Student: The target is UPF0102 protein SAMN05428964_102431 from Thalassospira: MKSGRTARNAGIYERRKAERTGRRAEWVCTLWLRLCGYRILATRFRCPVGEIDIIAQKGNLIAAVEVKNRRNIYDALNALRPKQQQRIARALSTFATRIGHHGDLRFDIIAISNGWRLKHLKNAWML

The starting binder is an antibody Fv: VH: QVQLVQSGAEVKKPGASVKVSCKASGYTFTDHDMHWVRQAPGQGLEWMGYINPKNGKAKYNEKFKGKATMTSDTSASTAYMELSSLRSDDTAVYYCAREPGLGRGFFYWGQGTTVTVSS VL: DIVMTQSPSTLSASVGDRVTITCKASQSVYGGLAWYQQKPGKAPKLLISDASTLQSGVPSRFSGSGSGTEFTLTISSLQPDDFATYFCQQLLLLPLTFGQGTKLEIK

The two are predicted to dock like this:
């Protein structure tokens, strides 16, 4: 049996590595969105009712963007569960209310792999 | 250059099993899923599932759960598909296939393995 | 499961003809569609990804269009090498599904 210190240190290292990978993936996605004409309103937005990876605006549209580190879009879509969809929707409604936004809302997924290969699926689900 | 080379043709009796191999070269084997596609004689293409060689996990088309078992050996850069309890309607060509990523289609195909099930 | 329906099932044409093959999805696949060419005894060859992106090494007489539920593959001037069976495939949702195929025959 591994000592508690050794097992705990390995778990901390793996959590920190996963966090850094997730931050890099989200950062790349914000760059892509800016190149596509979006303004980034928030990243890692959290509120009591839910959370959103990226909130981006293009004209009168605000999109909640879920970033999935997956090799392909069909795995990214398969990984997005109904409870997570609901939490994202609640969080976007909260955000929109806070900033007084009355325009269009949209829910998107970006599948990203190898730190830079991405596919942006707009309007991936509806309420 | 990416190559997928499959094992040779098989003739089996009903009730037997067969294990088809797909040896990959020209890329890092664990970076890409390996898909399996079947084609019965004179018929269309049918997606069977894939194996993720990095974690050893497979996802199956529900039609083939219990029939097909997909595995991989990372040290040999080889994917395997085993078909159990063979019946005559399992007679088909079985392909391994790989996409470059992000759901853009199967650019790379093995040459196919003909499995014939007859009494 | 997303059902992909191709039409026609068989198409007879002459060299030089413009041909169009259609693929209809039972629900929106957005642009998550590929087209393949298959000749007897050979593995399929990817022609088009993402509904309209021509793959490397595929002649420019091939083109794809459409989004959502309806897609077309067009060959602008049919060549002898183009007589084959053509398949569409959706890659949006599991299980991945192919159309039943369109056999393109010489008239």
């Amino acid at each position: 049996m591994k000592s508690g210190r050794t097992a705990r240190n390995a778990g901390i290292y793996e959590r920190r590595k996963a966090e850094r990978t997730g931050r890099r993936a989200e950062w790349v996605c914000t760059l892509w969105l800016r190149l596509c004409g979006y303004r980034i309103l928030a990243t890692r937005f959290r509120c009591p009712v839910g959370e959103i990876d990226i909130i981006a605006q293009k004209g009168n549209l605000i999109a909640a963007v879920e970033v999935k580190n997956r090799r392909n879009i069909y795995d990214a879509l398969n990984a997005l569960r109904p409870k997570q969809q609901q939490r994202i929707a609640r969080a976007l409604s909260t955000f929109a209310t806070r900033i007084g936004h009355h325009g269009d809302l949209r829910f998107d997924i970006i599948a990203i792999s190898n730190g830079w290969r991405l596919k942006h699926l707009k309007n991936a689900w509806m309420l | 250059q990416v190559q997928l080379v499959q094992s040779g043709a098989e003739v089996k009796k009903p009730g037997a099993s067969v294990k088809v191999s797909c040896k990959a070269s020209g890329y890092t084997f664990t970076d890409h899923d390996m898909h399996w596609v079947r084609q019965a004689p004179g018929q269309g293409l049918e997606w069977m599932g894939y194996i993720n060689p990095k974690n050893g996990k497979a996802k199956y088309n529900e039609k083939f759960k219990g029939k097909a078992t997909m595995t991989s050996d990372t040290s040999a850069s080889t994917a395997y598909m085993e078909l159990s309890s063979l019946r005559s309607d399992d007679t088909a060509v079985y392909y391994c296939a790989r996409e470059p990523g992000l759901g853009r289609g199967f650019f790379y195909w093995g040459q196919g393995t003909t499995v014939t099930v007859s009494s | 499961d997303i059902v992909m329906t191709q039409s026609p099932s068989t198409l007879s044409a002459s060299v030089g003809d413009r041909v169009t093959i259609t693929c209809k999805a039972s629900q929106s696949v957005y642009g998550g569609l590929a087209w393949y060419q298959q000749k007897p005894g050979k593995a399929p060859k990817l022609l088009i990804s993402d509904a309209s992106t021509l793959q490397s090494g595929v002649p420019s007489r091939f083109s794809g269009s459409g989004s959502g539920t309806e897609f077309t593959l067009t060959i602008s001037s049919l060549q002898p090498d183009d007589f084959a069976t053509y398949f569409c495939q959706q890659l949006l949702l599991l299980p991945l599904t192919f159309g039943q195929g369109t056999k393109l025959e010489i008239k």

Where do they meet?

Tutor: Target Tyr74, on a helix, lies among VH His35, VH Glu99 and several VL leucines. Target Leu77 and Leu121 offer more hydrophobic surface, while target Arg71, Asp75 and Lys119 form salt bridges with the antibody. VH Leu102 rests against target strand residues Ala111 and Arg117 through Lys119.

Numbering is sequential along each chain, and residues without a VH or VL label are the target's. Both the structures and the changes in binding are computed, not measured.

Student: How does predicted affinity change with VL L94F?

Tutor: It falls. VL Leu94, in CDR-L3, sits against Tyr74. Phenylalanine is also hydrophobic, but its rigid ring may fit that space poorly. The variant has no reliable modelled structure, so this is an inference. The starting design remains the baseline, the best so far and the one on which each variant is built.

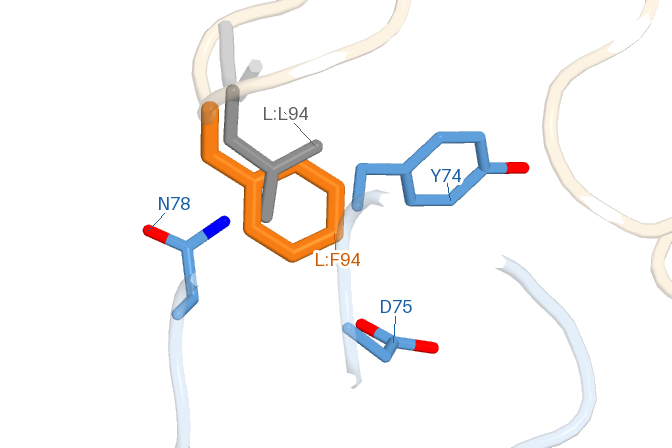
VL L94F beside target Tyr74, Asp75 and Asn78, with the old side chain gray, the new one orange and target residues blue. Each close-up shows one of several predicted models, with close polar atoms joined by dashes; only those that persist from model to model count as bonds in the text.

Student: Is VL L96Y expected to impair binding?

Tutor: Yes, predicted binding is impaired. VL Leu96 is another CDR-L3 contact for Tyr74. Tyrosine adds bulk and a hydroxyl that needs a partner if buried. Either could be the trouble, but its placement is uncertain.

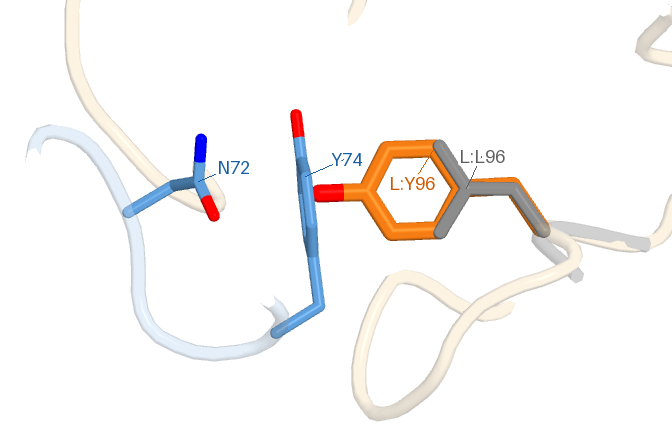
VL L96Y overlaid on the baseline's pose, near target Asn72 and Tyr74.

Student: Claim: VL L92Q and the baseline bind about equally. True or false?

Tutor: False; the variant is predicted to bind worse. VL Leu92 spans Leu77 and Leu121, joining the target's helix to its strand. The new contacts are unclear, but a polar amide is probably a poor cover for two leucines.

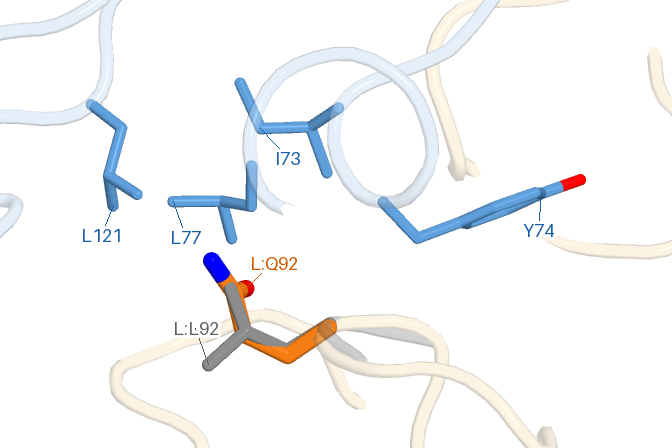
VL L92Q among target Ile73, Tyr74, Leu77 and Leu121.

Student: Briefly: VL L94V and binding?

Tutor: Impairs it, in the prediction. Valine is shorter than leucine and may not reach Tyr74 as well, though no dependable structure confirms that. A larger and a smaller hydrophobic residue have now both fared worse here.

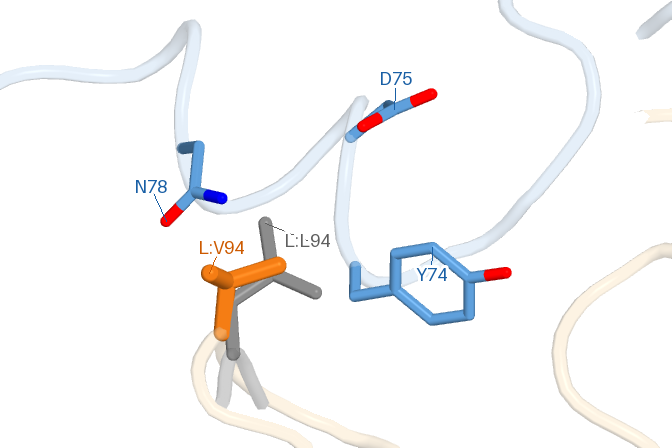
VL L94V near target Tyr74, Asp75 and Asn78.

Student: Describe the change in predicted affinity from VH Y50I.

Tutor: Predicted affinity falls. VH Tyr50, in CDR-H2, hydrogen-bonds to Asp75. Isoleucine has neither the hydroxyl nor the reach for that bond, which plausibly explains the loss, although the variant cannot be placed with confidence.

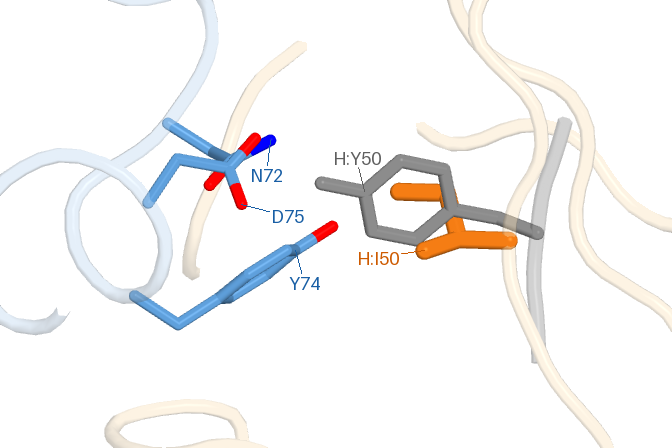
VH Y50I overlaid on the baseline's pose, near target Asn72, Tyr74 and Asp75.

Student: Does VH E99L impair binding?

Tutor: Yes, modelled binding is weaker. VH Glu99, in CDR-H3, lies against Tyr74 and hydrogen-bonds to it. Leucine's arrangement is unresolved, but the result suggests that this spot prefers a long side chain with a polar tip to a purely hydrophobic one.

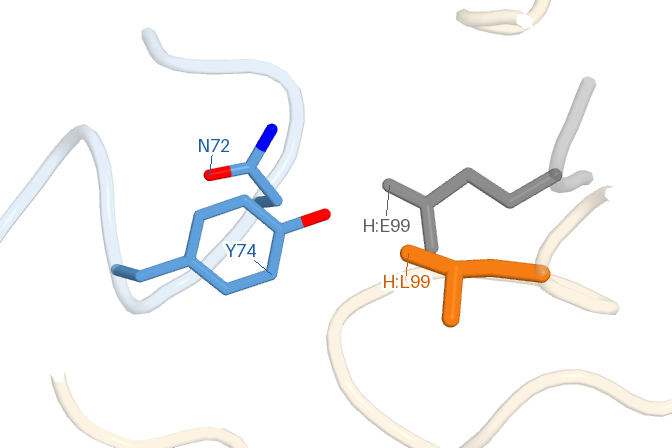
VH E99L beside target Asn72 and Tyr74.

Student: True or false: VH K59T binds about as well as the baseline.

Tutor: True, they are predicted to bind about equally. VH Lys59, in CDR-H2, forms a salt bridge with Asp75, whereas threonine makes no lasting contact. Meanwhile VH Tyr50 gains packing against Tyr74. That may compensate, or the bridge may be worth little. With no net gain, the lysine stays.

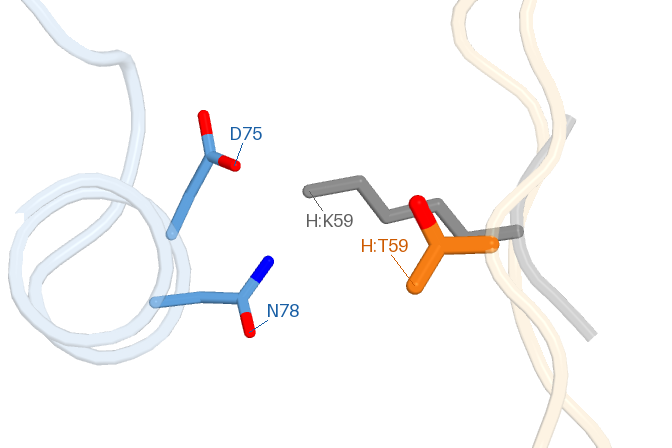
VH K59T near target Asp75 and Asn78.

Student: In short, what does VL L94I do to binding?

Tutor: It weakens predicted binding, and the complex is again uncertain. Isoleucine matches leucine in size but branches closer to the backbone. Taken with phenylalanine and valine, this suggests that the contact with Tyr74 depends on leucine's particular shape.

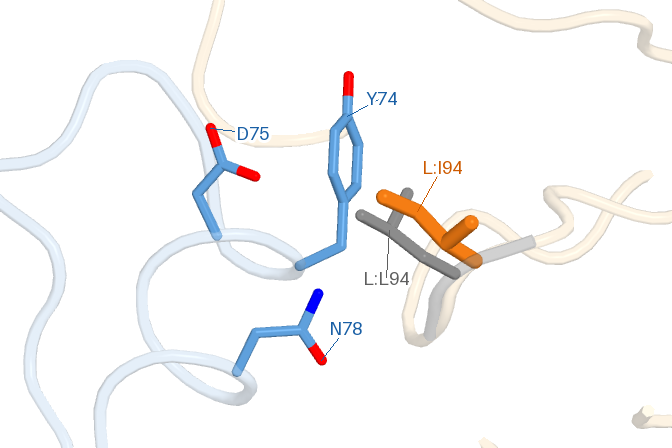
VL L94I near target Tyr74, Asp75 and Asn78.

Student: What happens to predicted affinity with VL D50F?

Tutor: It drops. VL Asp50, in CDR-L2, forms a salt bridge with Lys119. No trustworthy structure emerges for the variant, but exchanging a carboxylate for a nonpolar ring probably leaves that lysine without a charged partner.

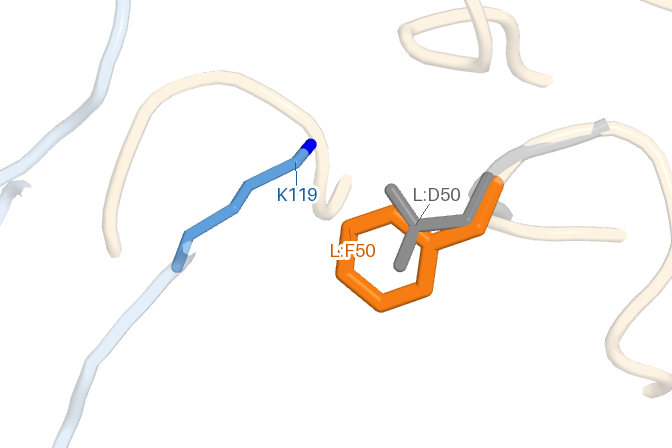
VL D50F overlaid on the baseline's pose, beside target Lys119.

Student: Does VL G32V impair binding?

Tutor: No, it improves predicted binding. VL Gly32, in CDR-L1, has no consistent contact, while valine just grazes Lys119 and Leu121. Elsewhere VH Tyr50 gains packing against Tyr74 and VL Leu91 loses it. Hydrogen bonds also disappear between VH Glu99 and Tyr74, and between the VH Leu102 backbone and Lys119.

These mixed changes do not readily explain the gain. Valine may fill a gap or steady a loop that glycine leaves flexible. This variant becomes the baseline.

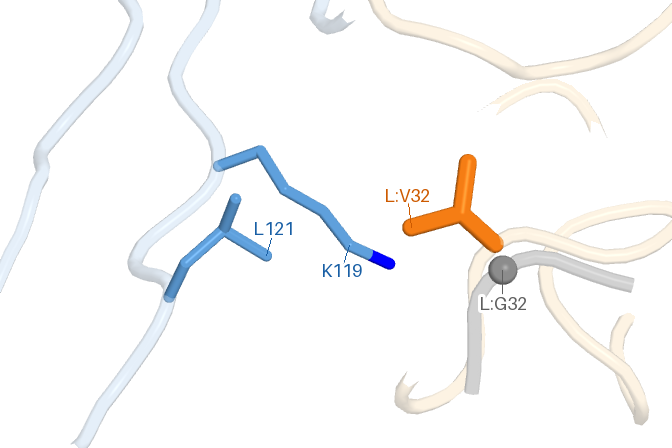
VL G32V beside target Lys119 and Leu121.

Student: Claim: adding VL L93H leaves binding about the same. True or false?

Tutor: False; computed binding is worse. VL Leu93, in CDR-L3, rests against Leu77, whereas histidine only brushes Leu77 and Tyr74. VH His35 also loses its packing against Tyr74. The VH Lys59 bridge to Asp75, which comes and goes between models, appears here but seemingly cannot offset the poorer hydrophobic fit.

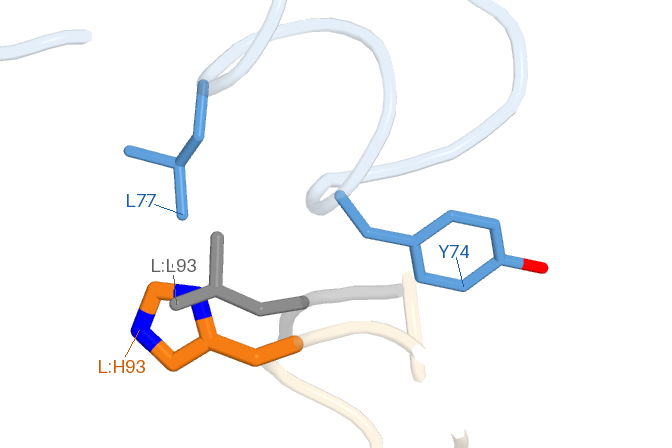
VL L93H beside target Tyr74 and Leu77.

Student: Briefly: VL G31D and binding?

Tutor: A large predicted improvement. VL Gly31, in CDR-L1, hardly reaches Lys119, but aspartate forms a salt bridge with it. The lysine now has carboxylates from both VL Asp31 and VL Asp50, a likely source of the gain. VH Arg104 also gains a hydrogen bond to the Leu118 backbone, and VH Lys59 pairs with Asp75 again. The baseline now carries VL G31D/G32V.

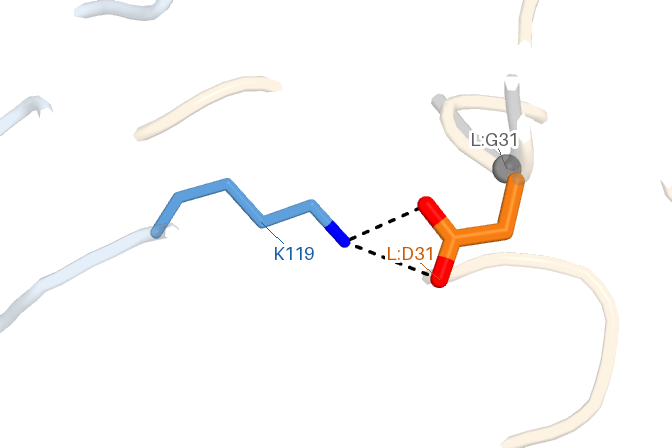
VL G31D beside target Lys119.

Student: How does predicted affinity respond to VL V32L?

Tutor: It holds steady. In this baseline, VL Val32 lightly touches Ile73, Lys119 and Leu121. Leucine settles more firmly against Ile73, but VH Leu102 loses packing against Asn72, so the effects may cancel. The position seems to accept either aliphatic residue, and valine is kept.

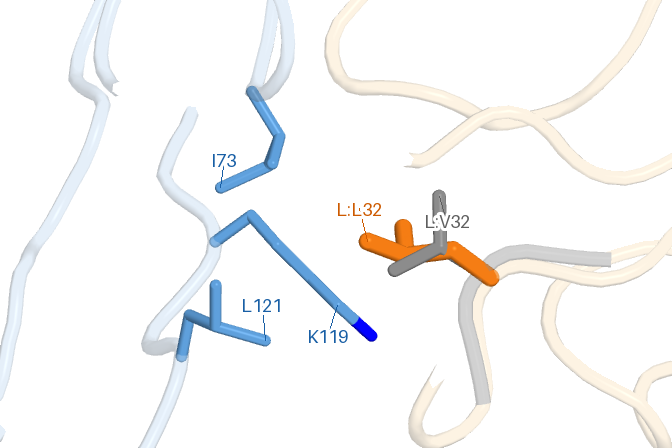
VL V32L among target Ile73, Lys119 and Leu121.

Student: Does VH E99D weaken binding?

Tutor: Yes, according to the prediction. By now VH Glu99 only skims Asn72, and aspartate makes no stable contact. The charge is unchanged, so reach may matter. So faint a contact hardly explains the loss, but since leucine also fares worse, glutamate may help support the shape of CDR-H3.

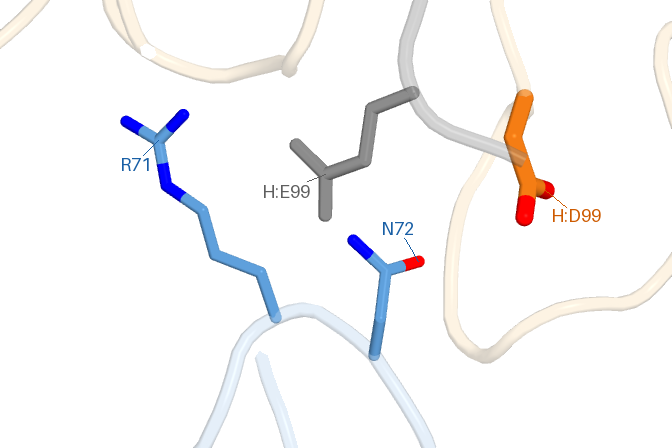
VH E99D near target Arg71 and Asn72.

Student: True or false: VL Y30N and the baseline bind about equally.

Tutor: False; the variant is predicted to bind better. VL Tyr30, in CDR-L1, lies against Leu121 and Ala124 and hydrogen-bonds to the Asn123 backbone. Asparagine keeps the Leu121 contact and bonds to the Lys122 backbone instead. The VH Pro100 backbone also gains a hydrogen bond to Arg117. Perhaps the smaller side chain lets the antibody seat better along this stretch. The replacement joins the baseline.

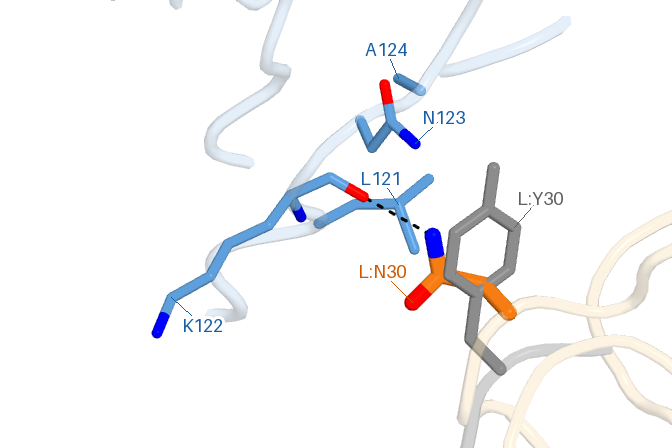
VL Y30N beside target Leu121, Lys122, Asn123 and Ala124.

Student: VH D33W and binding?

Tutor: A large predicted loss. VH Asp33, in CDR-H1, forms a salt bridge with Arg71 and a hydrogen bond with Asn72. Tryptophan removes the charge and probably crowds this polar loop, though the modelled complex is too uncertain to show how.

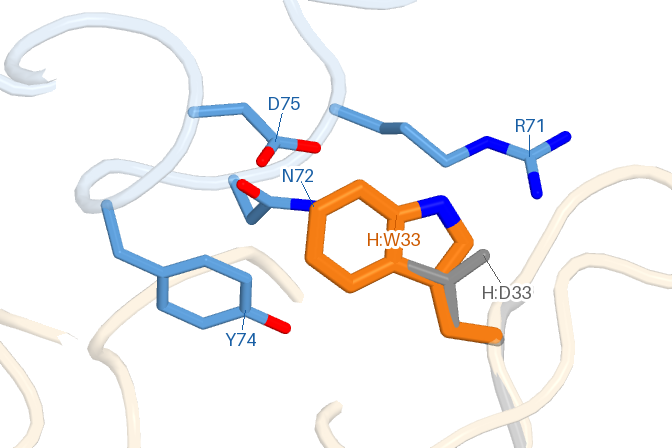
VH D33W overlaid on the baseline's pose, near target Arg71, Asn72, Tyr74 and Asp75.

Student: Describe what VH G103A does to predicted affinity.

Tutor: It falls sharply. VH Gly103, in CDR-H3, scarcely meets Ile73. Alanine presses against Ile73 and Tyr74, and VH Asp33 gains a hydrogen bond to Tyr74, while VH Leu102 loses packing against Asn72. These contacts do not account for so large a drop. Glycine may permit a backbone turn or close approach that even a methyl group disturbs.

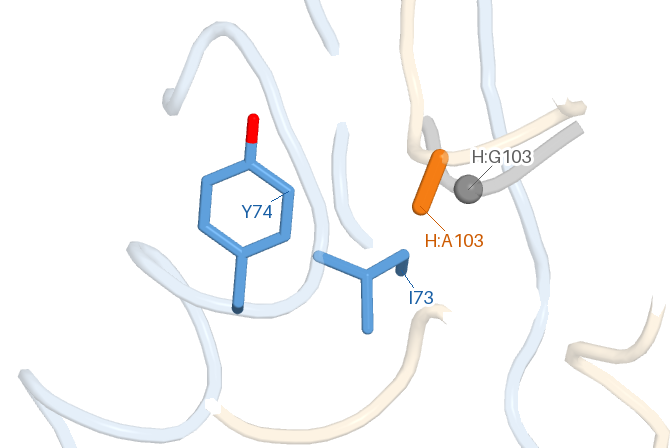
VH G103A beside target Ile73 and Tyr74.

Student: Which design ranks best overall?

Tutor: The one carrying VL Y30N/G31D/G32V, with VH unchanged. It is predicted to bind far better than the start, and its interface is modelled with confidence.

Its sequence is: VH: QVQLVQSGAEVKKPGASVKVSCKASGYTFTDHDMHWVRQAPGQGLEWMGYINPKNGKAKYNEKFKGKATMTSDTSASTAYMELSSLRSDDTAVYYCAREPGLGRGFFYWGQGTTVTVSS VL: DIVMTQSPSTLSASVGDRVTITCKASQSVNDVLAWYQQKPGKAPKLLISDASTLQSGVPSRFSGSGSGTEFTLTISSLQPDDFATYFCQQLLLLPLTFGQGTKLEIK

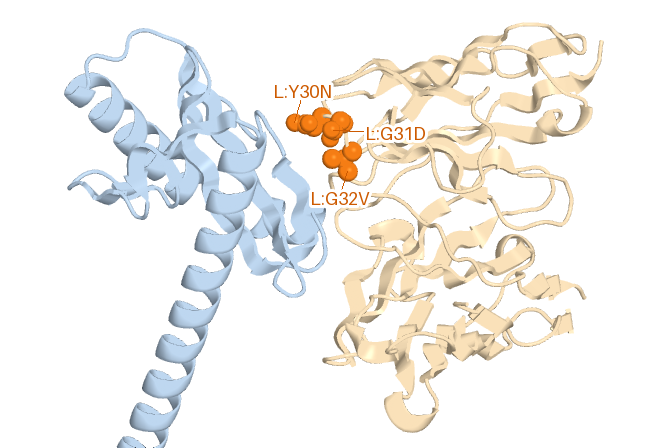
The whole final complex, with the target pale blue, the binder pale orange and the side chains of VL Y30N/G31D/G32V as orange spheres.

Student: What does this target want from a binder?

Tutor: Along the target stretch from Lys119 to Lys122, the predictions favor aspartates at VL 31 and VL 50 to pair with Lys119, an aliphatic residue such as valine or leucine at VL 32, and a compact hydrogen-bonding residue such as asparagine at VL 30.

Over Tyr74, Leu77 and Leu121, they favor leucines at VL 92, 93, 94 and 96. The neighboring polar surface suits VH Asp33 against Arg71 and Asn72, and VH Tyr50 against Asp75, while the VH Lys59 bridge appears dispensable. CDR-H3 does best keeping VH Glu99 and VH Gly103. VH His35, VH Asn52 and VH Leu102 also contribute modelled contacts, though no variant tests them.

The predictions argue against making those CDR-L3 leucines polar, aromatic or differently branched, putting large rings in place of salt-bridging aspartates, shortening VH Glu99 or making it nonpolar, and adding even a methyl group at VH 103.